An antibody Fv against a pyridoxamine 5'-phosphate oxidase family protein

The target is a pyridoxamine 5'-phosphate oxidase family protein from Puniceicoccales, possibly a single domain of it. The site comprises a helix, its flanking loops and neighbouring strands.

Target sequence: MSKLSEEVLTAVEKTIPMGVATADVQGRPNLVYVSLIKAIDSDTLVVGDCAFSKTKANLAENPVMSALVMNPDTKRAFQIKCRAEEVTEGERFESVAAWAQSLWPNVPLRAAYYLHVEEVFAGAERIA

Starting antibody: VH: QVQLQQPGSELVRPGASVKLSCKASGYYLVIDFIHWVKQRPGQGLEWIGNILLGDGKTNYNEKFKRKATLTVDTSSNTAYMELSSLTSEDSAVYFCTVIVGFYWGQGTSVTVSS VL: DVVMTQTPLSLPVSLGDQASISCRSSQSLVNLNGNTYLHWYLQKPGQSPKLLIYKVSNRLSGVPDRFSGSGSGTDFTLKISRVEAEDLGVYFCSQTLNLPFTFGGGTKLEIK

Here is the predicted structure of the unmutated complex.
């Protein structure tokens, strides 16, 4: 089943930079803005790691990420909860690297994270 | 597993246009560029240009900018290349490829004949 | 445009020989990100090109380990340690750092 509705996909597209949260295994949160992020289908986002520090450390031990987006047309906000998959070589990495290079030609991509959507919330309501 | 499907051959007359297709299947890639490559018989490979499958952003080799027009239909995951004002110089095999050549179409052989 | 010069144009071999193919670029292929955007392909008659090695030395899954790539900057080499019949065909290098992307002229690996 598709986890990301058209309304949520629009919010993802229009929320750049996007706030993303990670946490270590003890639950200490980290929150950063990312610009190199995009939905690639209705269940998956990709984010490029060019300069992650605490985010990278958290993802290495606790591979989950939450993203906060807003649809500017409907004024509705969504939280997208994901499991993160780190990719550092091969065709999936090269795909994200080429995309990242087309946007930011002078910034090295260190890793790609494929974010598999598990839940979507509108406020307190789980909508997917 | 990505597959790129291209028609096998096209026979066209000088001065006409032809629209070649490249259908990506088995994997949907919003962030990937479809690249088009020309190969004349017994000759090397020439990069024509590319198009980003997700939004249609293009880059062209200047040599082909007045010859080729790249478009995409995102609903069918299909890239197109239209070749205009065909001459015998356009008789070639035209390949589509993605991810620096991790996947290639089978190629479309275009023959321009009076 | 970045010019890619391959040598030799034709490389006759006996099966079991080592083969070495050179590719030289008119500009450095090293990006600011440290990657070197030089790739190697094999094209057999009537077929599409197939990627063997990307970014100088990374073999694609399924490519035999008798294939190796090396080099830096502007000077690159593809080696085949023991040529087999399935290795015959035309080898191309390419660069994907600068638009337009460009290919070498090809090296035909063929039986003596």
């Amino acid at each position: 089943m598709s986890k990301l509705s058209e309304e949520v996909l629009t919010a993802v597209e229009k929320t750049i930079p996007m706030g993303v949260a990670t946490a270590d295994v003890q639950g200490r949160p980290n929150l950063v803005y990312v610009s190199l992020i995009k939905a690639i289908d209705s269940d998956t986002l990709v984010v490029g790691d060019c300069a992650f520090s605490k985010t990278k450390a958290n993802l290495a031990e606790n591979p989950v990420m939450s993203a906060l987006v807003m649809n500017p047309d409907t004024k509705r906000a969504f939280q997208i909860k994901c499991r993160a998959e780190e990719v550092t070589e091969g065709e999936r990495f090269e795909s994200v690297a080429a995309w990242a290079q087309s946007l930011w030609p002078n910034v090295p991509l260190r890793a790609a994270y494929y974010l598999h959507v598990e839940e979507v919330f509108a406020g307190a309501e789980r909508i997917a | 597993q990505v597959q790129l499907q291209q028609p096998g051959s096209e026979l066209v007359r000088p001065g006409a246009s032809v629209k070649l297709s490249c259908k990506a299947s088995g994997y949907y890639l919003v962030i990937d560029f479809i690249h088009w490559v020309k190969q004349r018989p017994g000759q090397g490979l020439e990069w024509i240009g590319n198009i980003l499958l997700g939004d249609g952003k293009t880059n062209y080799n200047e040599k082909f900018k007045r010859k080729a027009t790249l478009t995409v239909d995102t609903s069918s995951n299909t890239a197109y290349m239209e070749l205009s004002s065909l001459t015998s110089e356009d008789s070639a095999v035209y390949f589509c490829t993605v991810i620096v050549g991790f996947y290639w179409g089978q190629g479309t052989s275009v023959t321009v004949s009076s | 445009d970045v010019v890619m010069t391959q040598t030799p144009l034709s490389l006759p071999v006996s099966l079991g020989d080592q083969a070495s193919i050179s590719c030289r670029s008119s500009q450095s292929l090293v990006n600011l990100n440290g990657n070197t955007y030089l790739h190697w392909y094999l094209q057999k008659p009537g077929q599409s090109p197939k990627l063997l090695i990307y970014k100088v030395s990374n073999r694609l899954s399924g490519v035999p380990d008798r294939f190796s790539g090396s080099g830096s900057g502007t000077d690159f080499t593809l080696k085949i340690s023991r040529v087999e019949a399935e290795d015959l065909g035309v080898y191309f290098c390419s660069q994907t750092l600068n638009l337009p992307f460009t290919f070498g002229g090809g090296t035909k690996l063929e039986i003596k």

H: and L: mark heavy- and light-chain residues, numbered sequentially along each chain; target residues carry no prefix. All structures and binding effects here are model predictions, not experimental findings. The starting antibody is our first lead.

Problem: Suppose we introduce F to N at position H:102. What happens to binding?

Solution: Predicted binding falls sharply. In CDR-H3, H:F102 lies against G90, E91 and E94, where the helix begins. The variant cannot be placed reliably, suggesting that a small amide cannot replace the ring's broad surface.

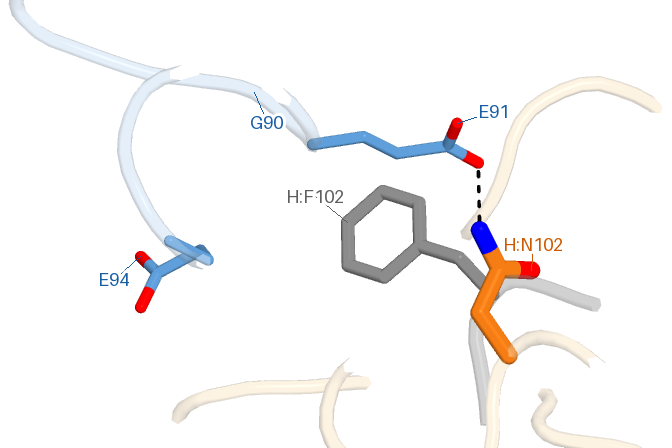
F to N at H:102 beside G90, E91 and E94, with the old side chain gray, the new orange and target residues blue. Each close-up shows one of several predicted models, with close polar atoms joined by dashes; some don't hold up in repeat predictions, and the text doesn't count them.

Problem: What is the binding consequence of D to M at position H:32?

Solution: Greatly enhanced binding is predicted, and this becomes the current lead. The CDR-H1 aspartate hydrogen-bonds to S95, which methionine only grazes. H:F33 and H:L52 gain contact with W99, while L:L32 loses N106 and L:Y37 loses its hydrogen bond to Q101. Removing a negative charge near E91 and E94 plausibly outweighs those losses.

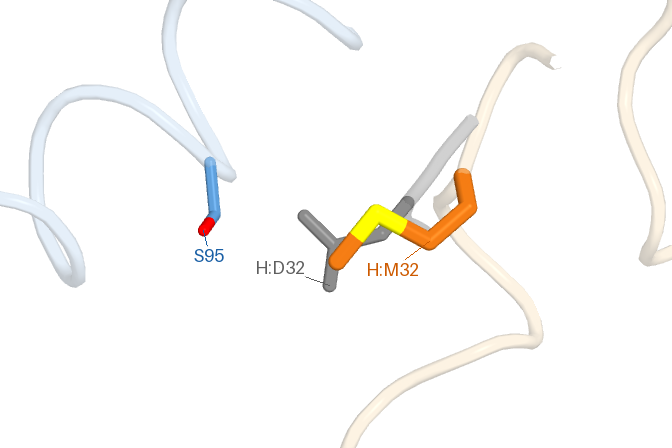
D to M at H:32, with S95.

Problem: Would V to A at position H:30, together with I to T at position H:99, improve on the current lead?

Solution: Yes, the model predicts an improvement, and both substitutions carry forward. In CDR-H1, alanine keeps valine's contact with I40 but gives up K38. In CDR-H3, threonine stays against E94 and hydrogen-bonds to S95, which isoleucine merely touches. H:Y28 also gains T44, and L:L32 regains N106. The hydroxyl may help, but this step cannot separate the two substitutions.

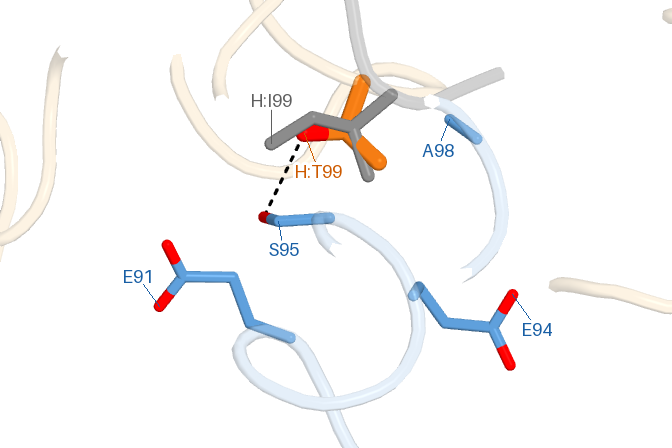
I to T at H:99, with E91, E94, S95 and A98.

Problem: Is the variant with L to V at position L:29 going to bind worse?

Solution: No, about equally in the model, so the current lead stays. Neither side chain at this CDR-L1 position makes lasting contact with the target.

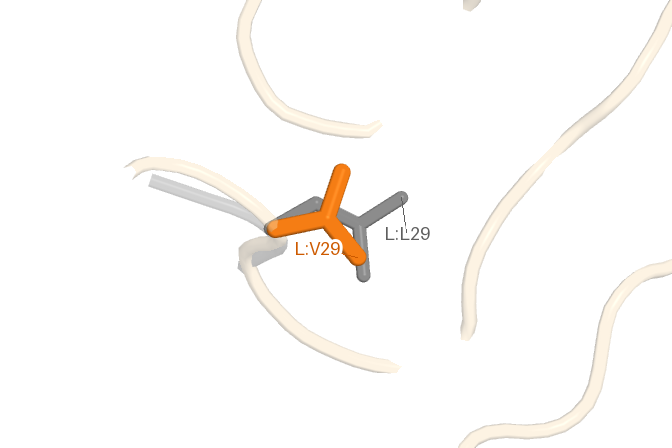
L to V at L:29, with no target residue near enough to draw.

Problem: Does Y to G at position H:103 improve recognition?

Solution: No, predicted recognition worsens. The CDR-H3 tyrosine rests against E91, beyond glycine's reach. H:T99 trades E94 and its S95 hydrogen bond for A98, and H:Y28 loses T44, so the ring probably also steadies its surroundings.

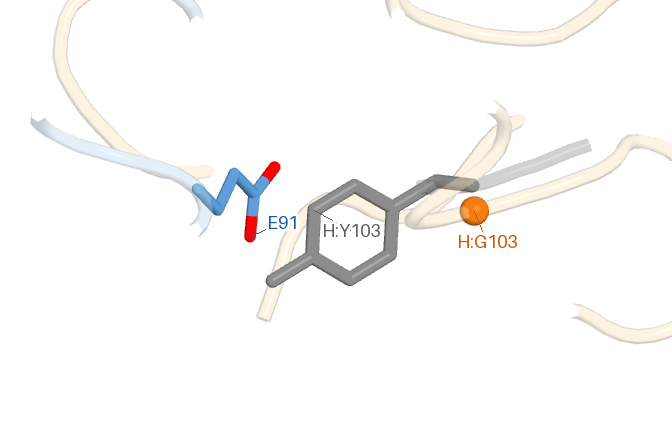
Y to G at H:103, with E91.

Problem: What happens to binding with Y to W at position H:28 plus L to F at position H:52?

Solution: Binding is expected to decrease. In CDR-H1, H:Y28 spans I40, T44, R92 and Y114, whereas tryptophan retains only I40. Phenylalanine in CDR-H2 meets W99 more fully than leucine does. The loss at H:28 may dominate, though the substitutions are judged together.

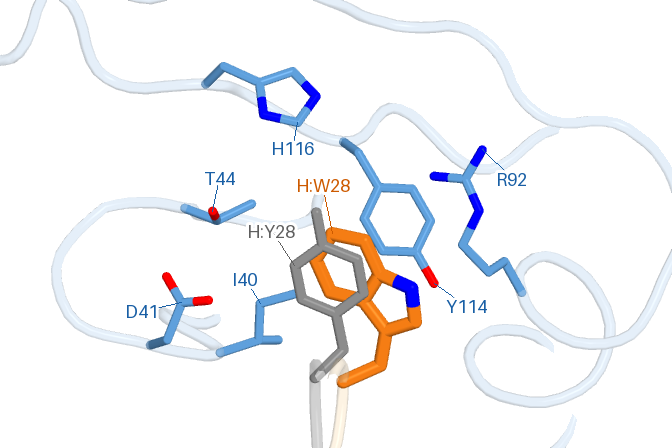
Y to W at H:28, with I40, D41, T44, R92, Y114 and H116.

Problem: What does Y to P at position H:28 mean for binding?

Solution: Reduced binding is predicted. Proline also keeps only I40, and H:A30 loses its own contact there. With both a bulkier and a smaller residue shedding the same partners, tyrosine's shape seems to suit this patch.

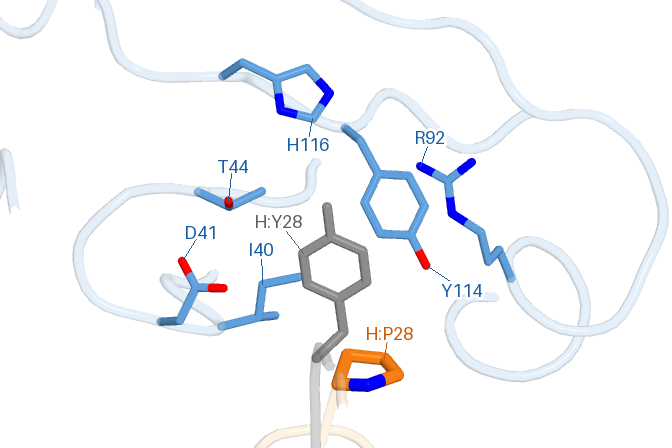
Y to P at H:28, with I40, D41, T44, R92, Y114 and H116.

Problem: Would K to Y at position L:55 give us a better lead?

Solution: No, it is a large predicted setback. This CDR-L2 lysine lies along E94 and forms a salt bridge with it. Neutral tyrosine cannot pair charges, which may be why the model finds no dependable binding arrangement.

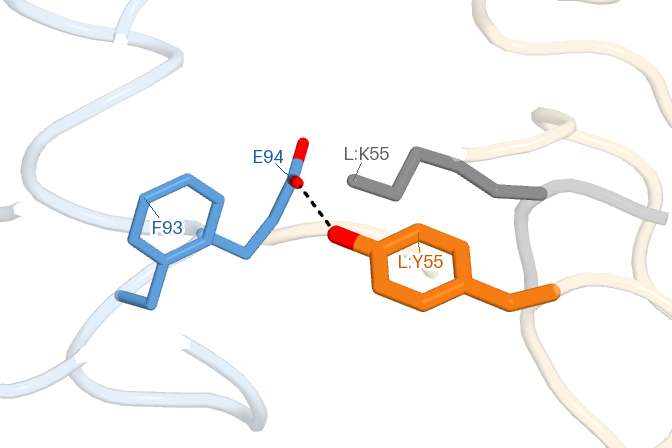
K to Y at L:55, with F93 and E94.

Problem: Will L to Y at position L:97 make the antibody bind worse?

Solution: No, predicted binding is about equal, and leucine stays. It only brushes Q101 from CDR-L3, and tyrosine finds no steady partner, so little seems at stake.

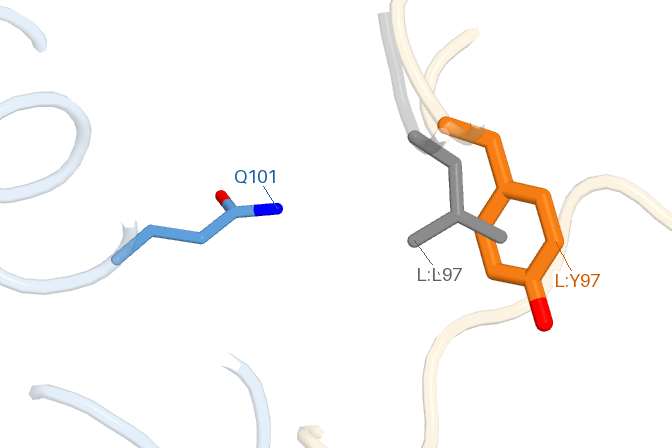
L to Y at L:97, with Q101.

Problem: Does Y to H at position L:54 confer improved recognition?

Solution: No, computed recognition is much worse. This framework tyrosine touches E94 and hydrogen-bonds to the G90 backbone. Histidine keeps E94 but loses the bond, probably because it is too short, and L:K55 loses its packing against E94.

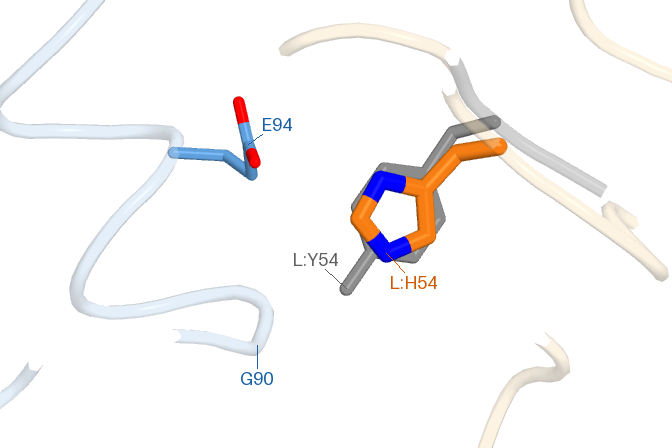
Y to H at L:54, with G90 and E94.

Problem: Suppose we introduce N to F at position L:31. How does binding respond?

Solution: Predicted binding stays put, as does the current lead. In CDR-L1, a hydrogen bond to the P105 backbone gives way to ring contacts with Q101 and P108, and L:L32 also reaches P108. The exchange appears roughly even.

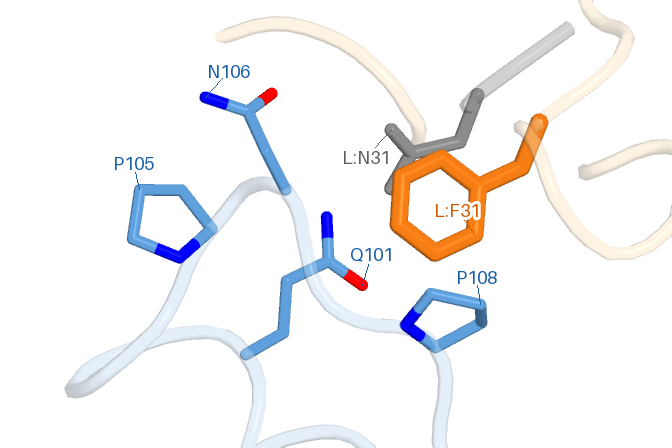
N to F at L:31, with Q101, P105, N106 and P108.

Problem: What is the consequence of P to R at position L:100?

Solution: Enhanced binding is predicted, making this the current lead. Neither CDR-L3 residue holds a target contact. However, L:Y37 now touches and hydrogen-bonds to E94, while L:Y54 shifts its packing from E94 to G90. The benefit looks indirect, perhaps through loop shape or added positive charge.

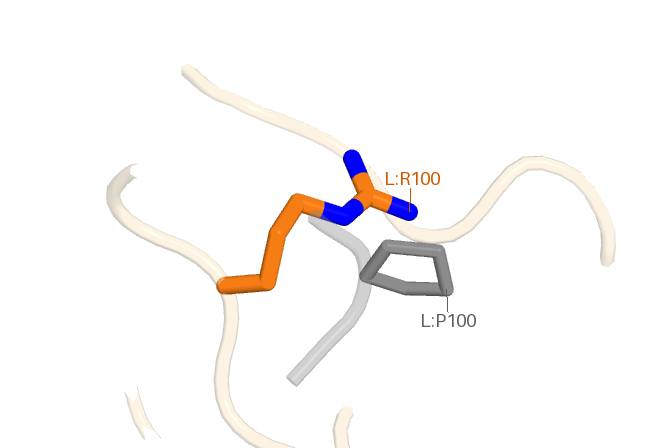
P to R at L:100, with the old binder overlaid on the new pose and no target residue near enough to draw.

Problem: Would L to T at position L:32 improve on the current lead?

Solution: No, the model sees a lateral change, and leucine remains. Threonine preserves this CDR-L1 contact with N106 and adds hydrogen bonds to the N106 and V107 backbone, while L:N33 gains L109. These additions bring no clear benefit, perhaps because the bonds merely replace ones to water.

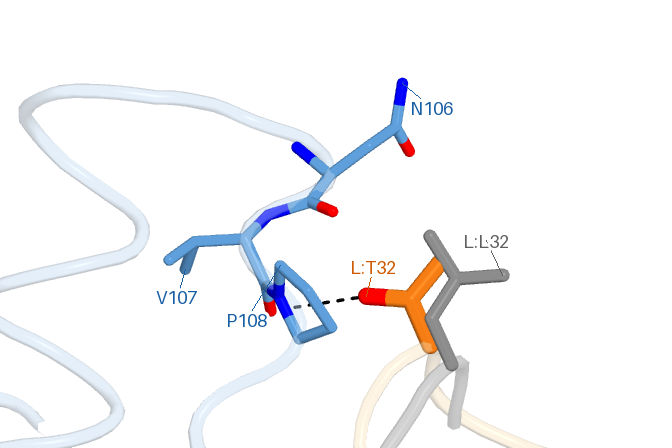
L to T at L:32, with N106, V107 and P108.

Problem: Is the variant with I to Y at position H:31 and M to T at position H:32 going to bind worse?

Solution: Yes, far worse by prediction. In CDR-H1, H:I31 nestles among K38, I40, S95, V96 and W99. Tyrosine touches and hydrogen-bonds to Y114 but gives up K38 and W99. Threonine grazes S95 as methionine does, but no longer E91. A poorly fitting ring is plausible, though either substitution could be responsible.

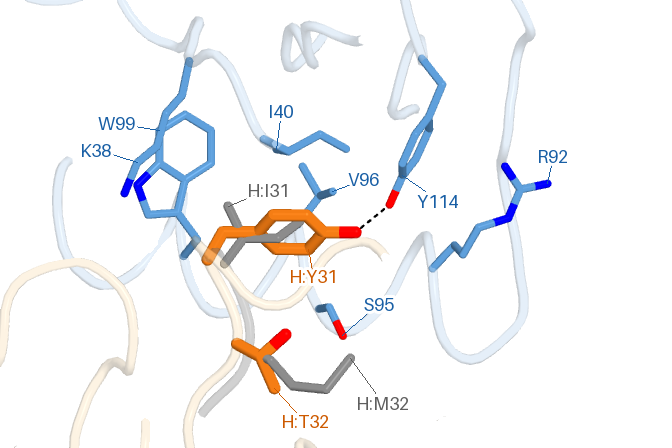
I to Y at H:31 and M to T at H:32, with K38, I40, R92, S95, V96, W99 and Y114.

The best design overall carries H:A30, H:M32, H:T99 and L:R100. It is predicted to bind far better than the start, with a confidently modelled interface.

Final antibody: VH: QVQLQQPGSELVRPGASVKLSCKASGYYLAIMFIHWVKQRPGQGLEWIGNILLGDGKTNYNEKFKRKATLTVDTSSNTAYMELSSLTSEDSAVYFCTVTVGFYWGQGTSVTVSS VL: DVVMTQTPLSLPVSLGDQASISCRSSQSLVNLNGNTYLHWYLQKPGQSPKLLIYKVSNRLSGVPDRFSGSGSGTDFTLKISRVEAEDLGVYFCSQTLNLRFTFGGGTKLEIK

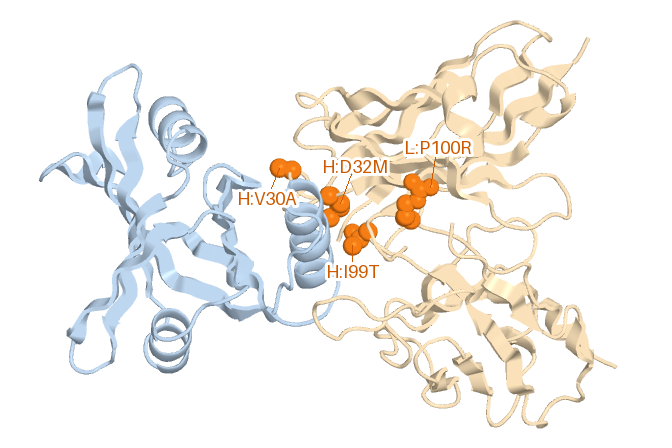
The final complex, with the target pale blue, the binder pale orange and changed side chains as orange spheres.

So what does this target want? At the acidic start of the helix, the predictions favor aromatic rings at H:102 and H:103, a tyrosine at L:54 reaching the G90 backbone, and a positive charge at L:55 facing E94. Toward the strands, they favor tyrosine at H:28 and, less certainly, a branched hydrophobic residue at H:31. They prefer methionine to aspartate at H:32, a small H:30 paired with a hydroxyl at H:99, and arginine to proline at L:100.

The predictions argue against shrinking those aromatic anchors, breaking the E94 salt bridge or placing an acid at H:32. Extra contacts with the loop from P105 to L109 offer no clear predicted gain.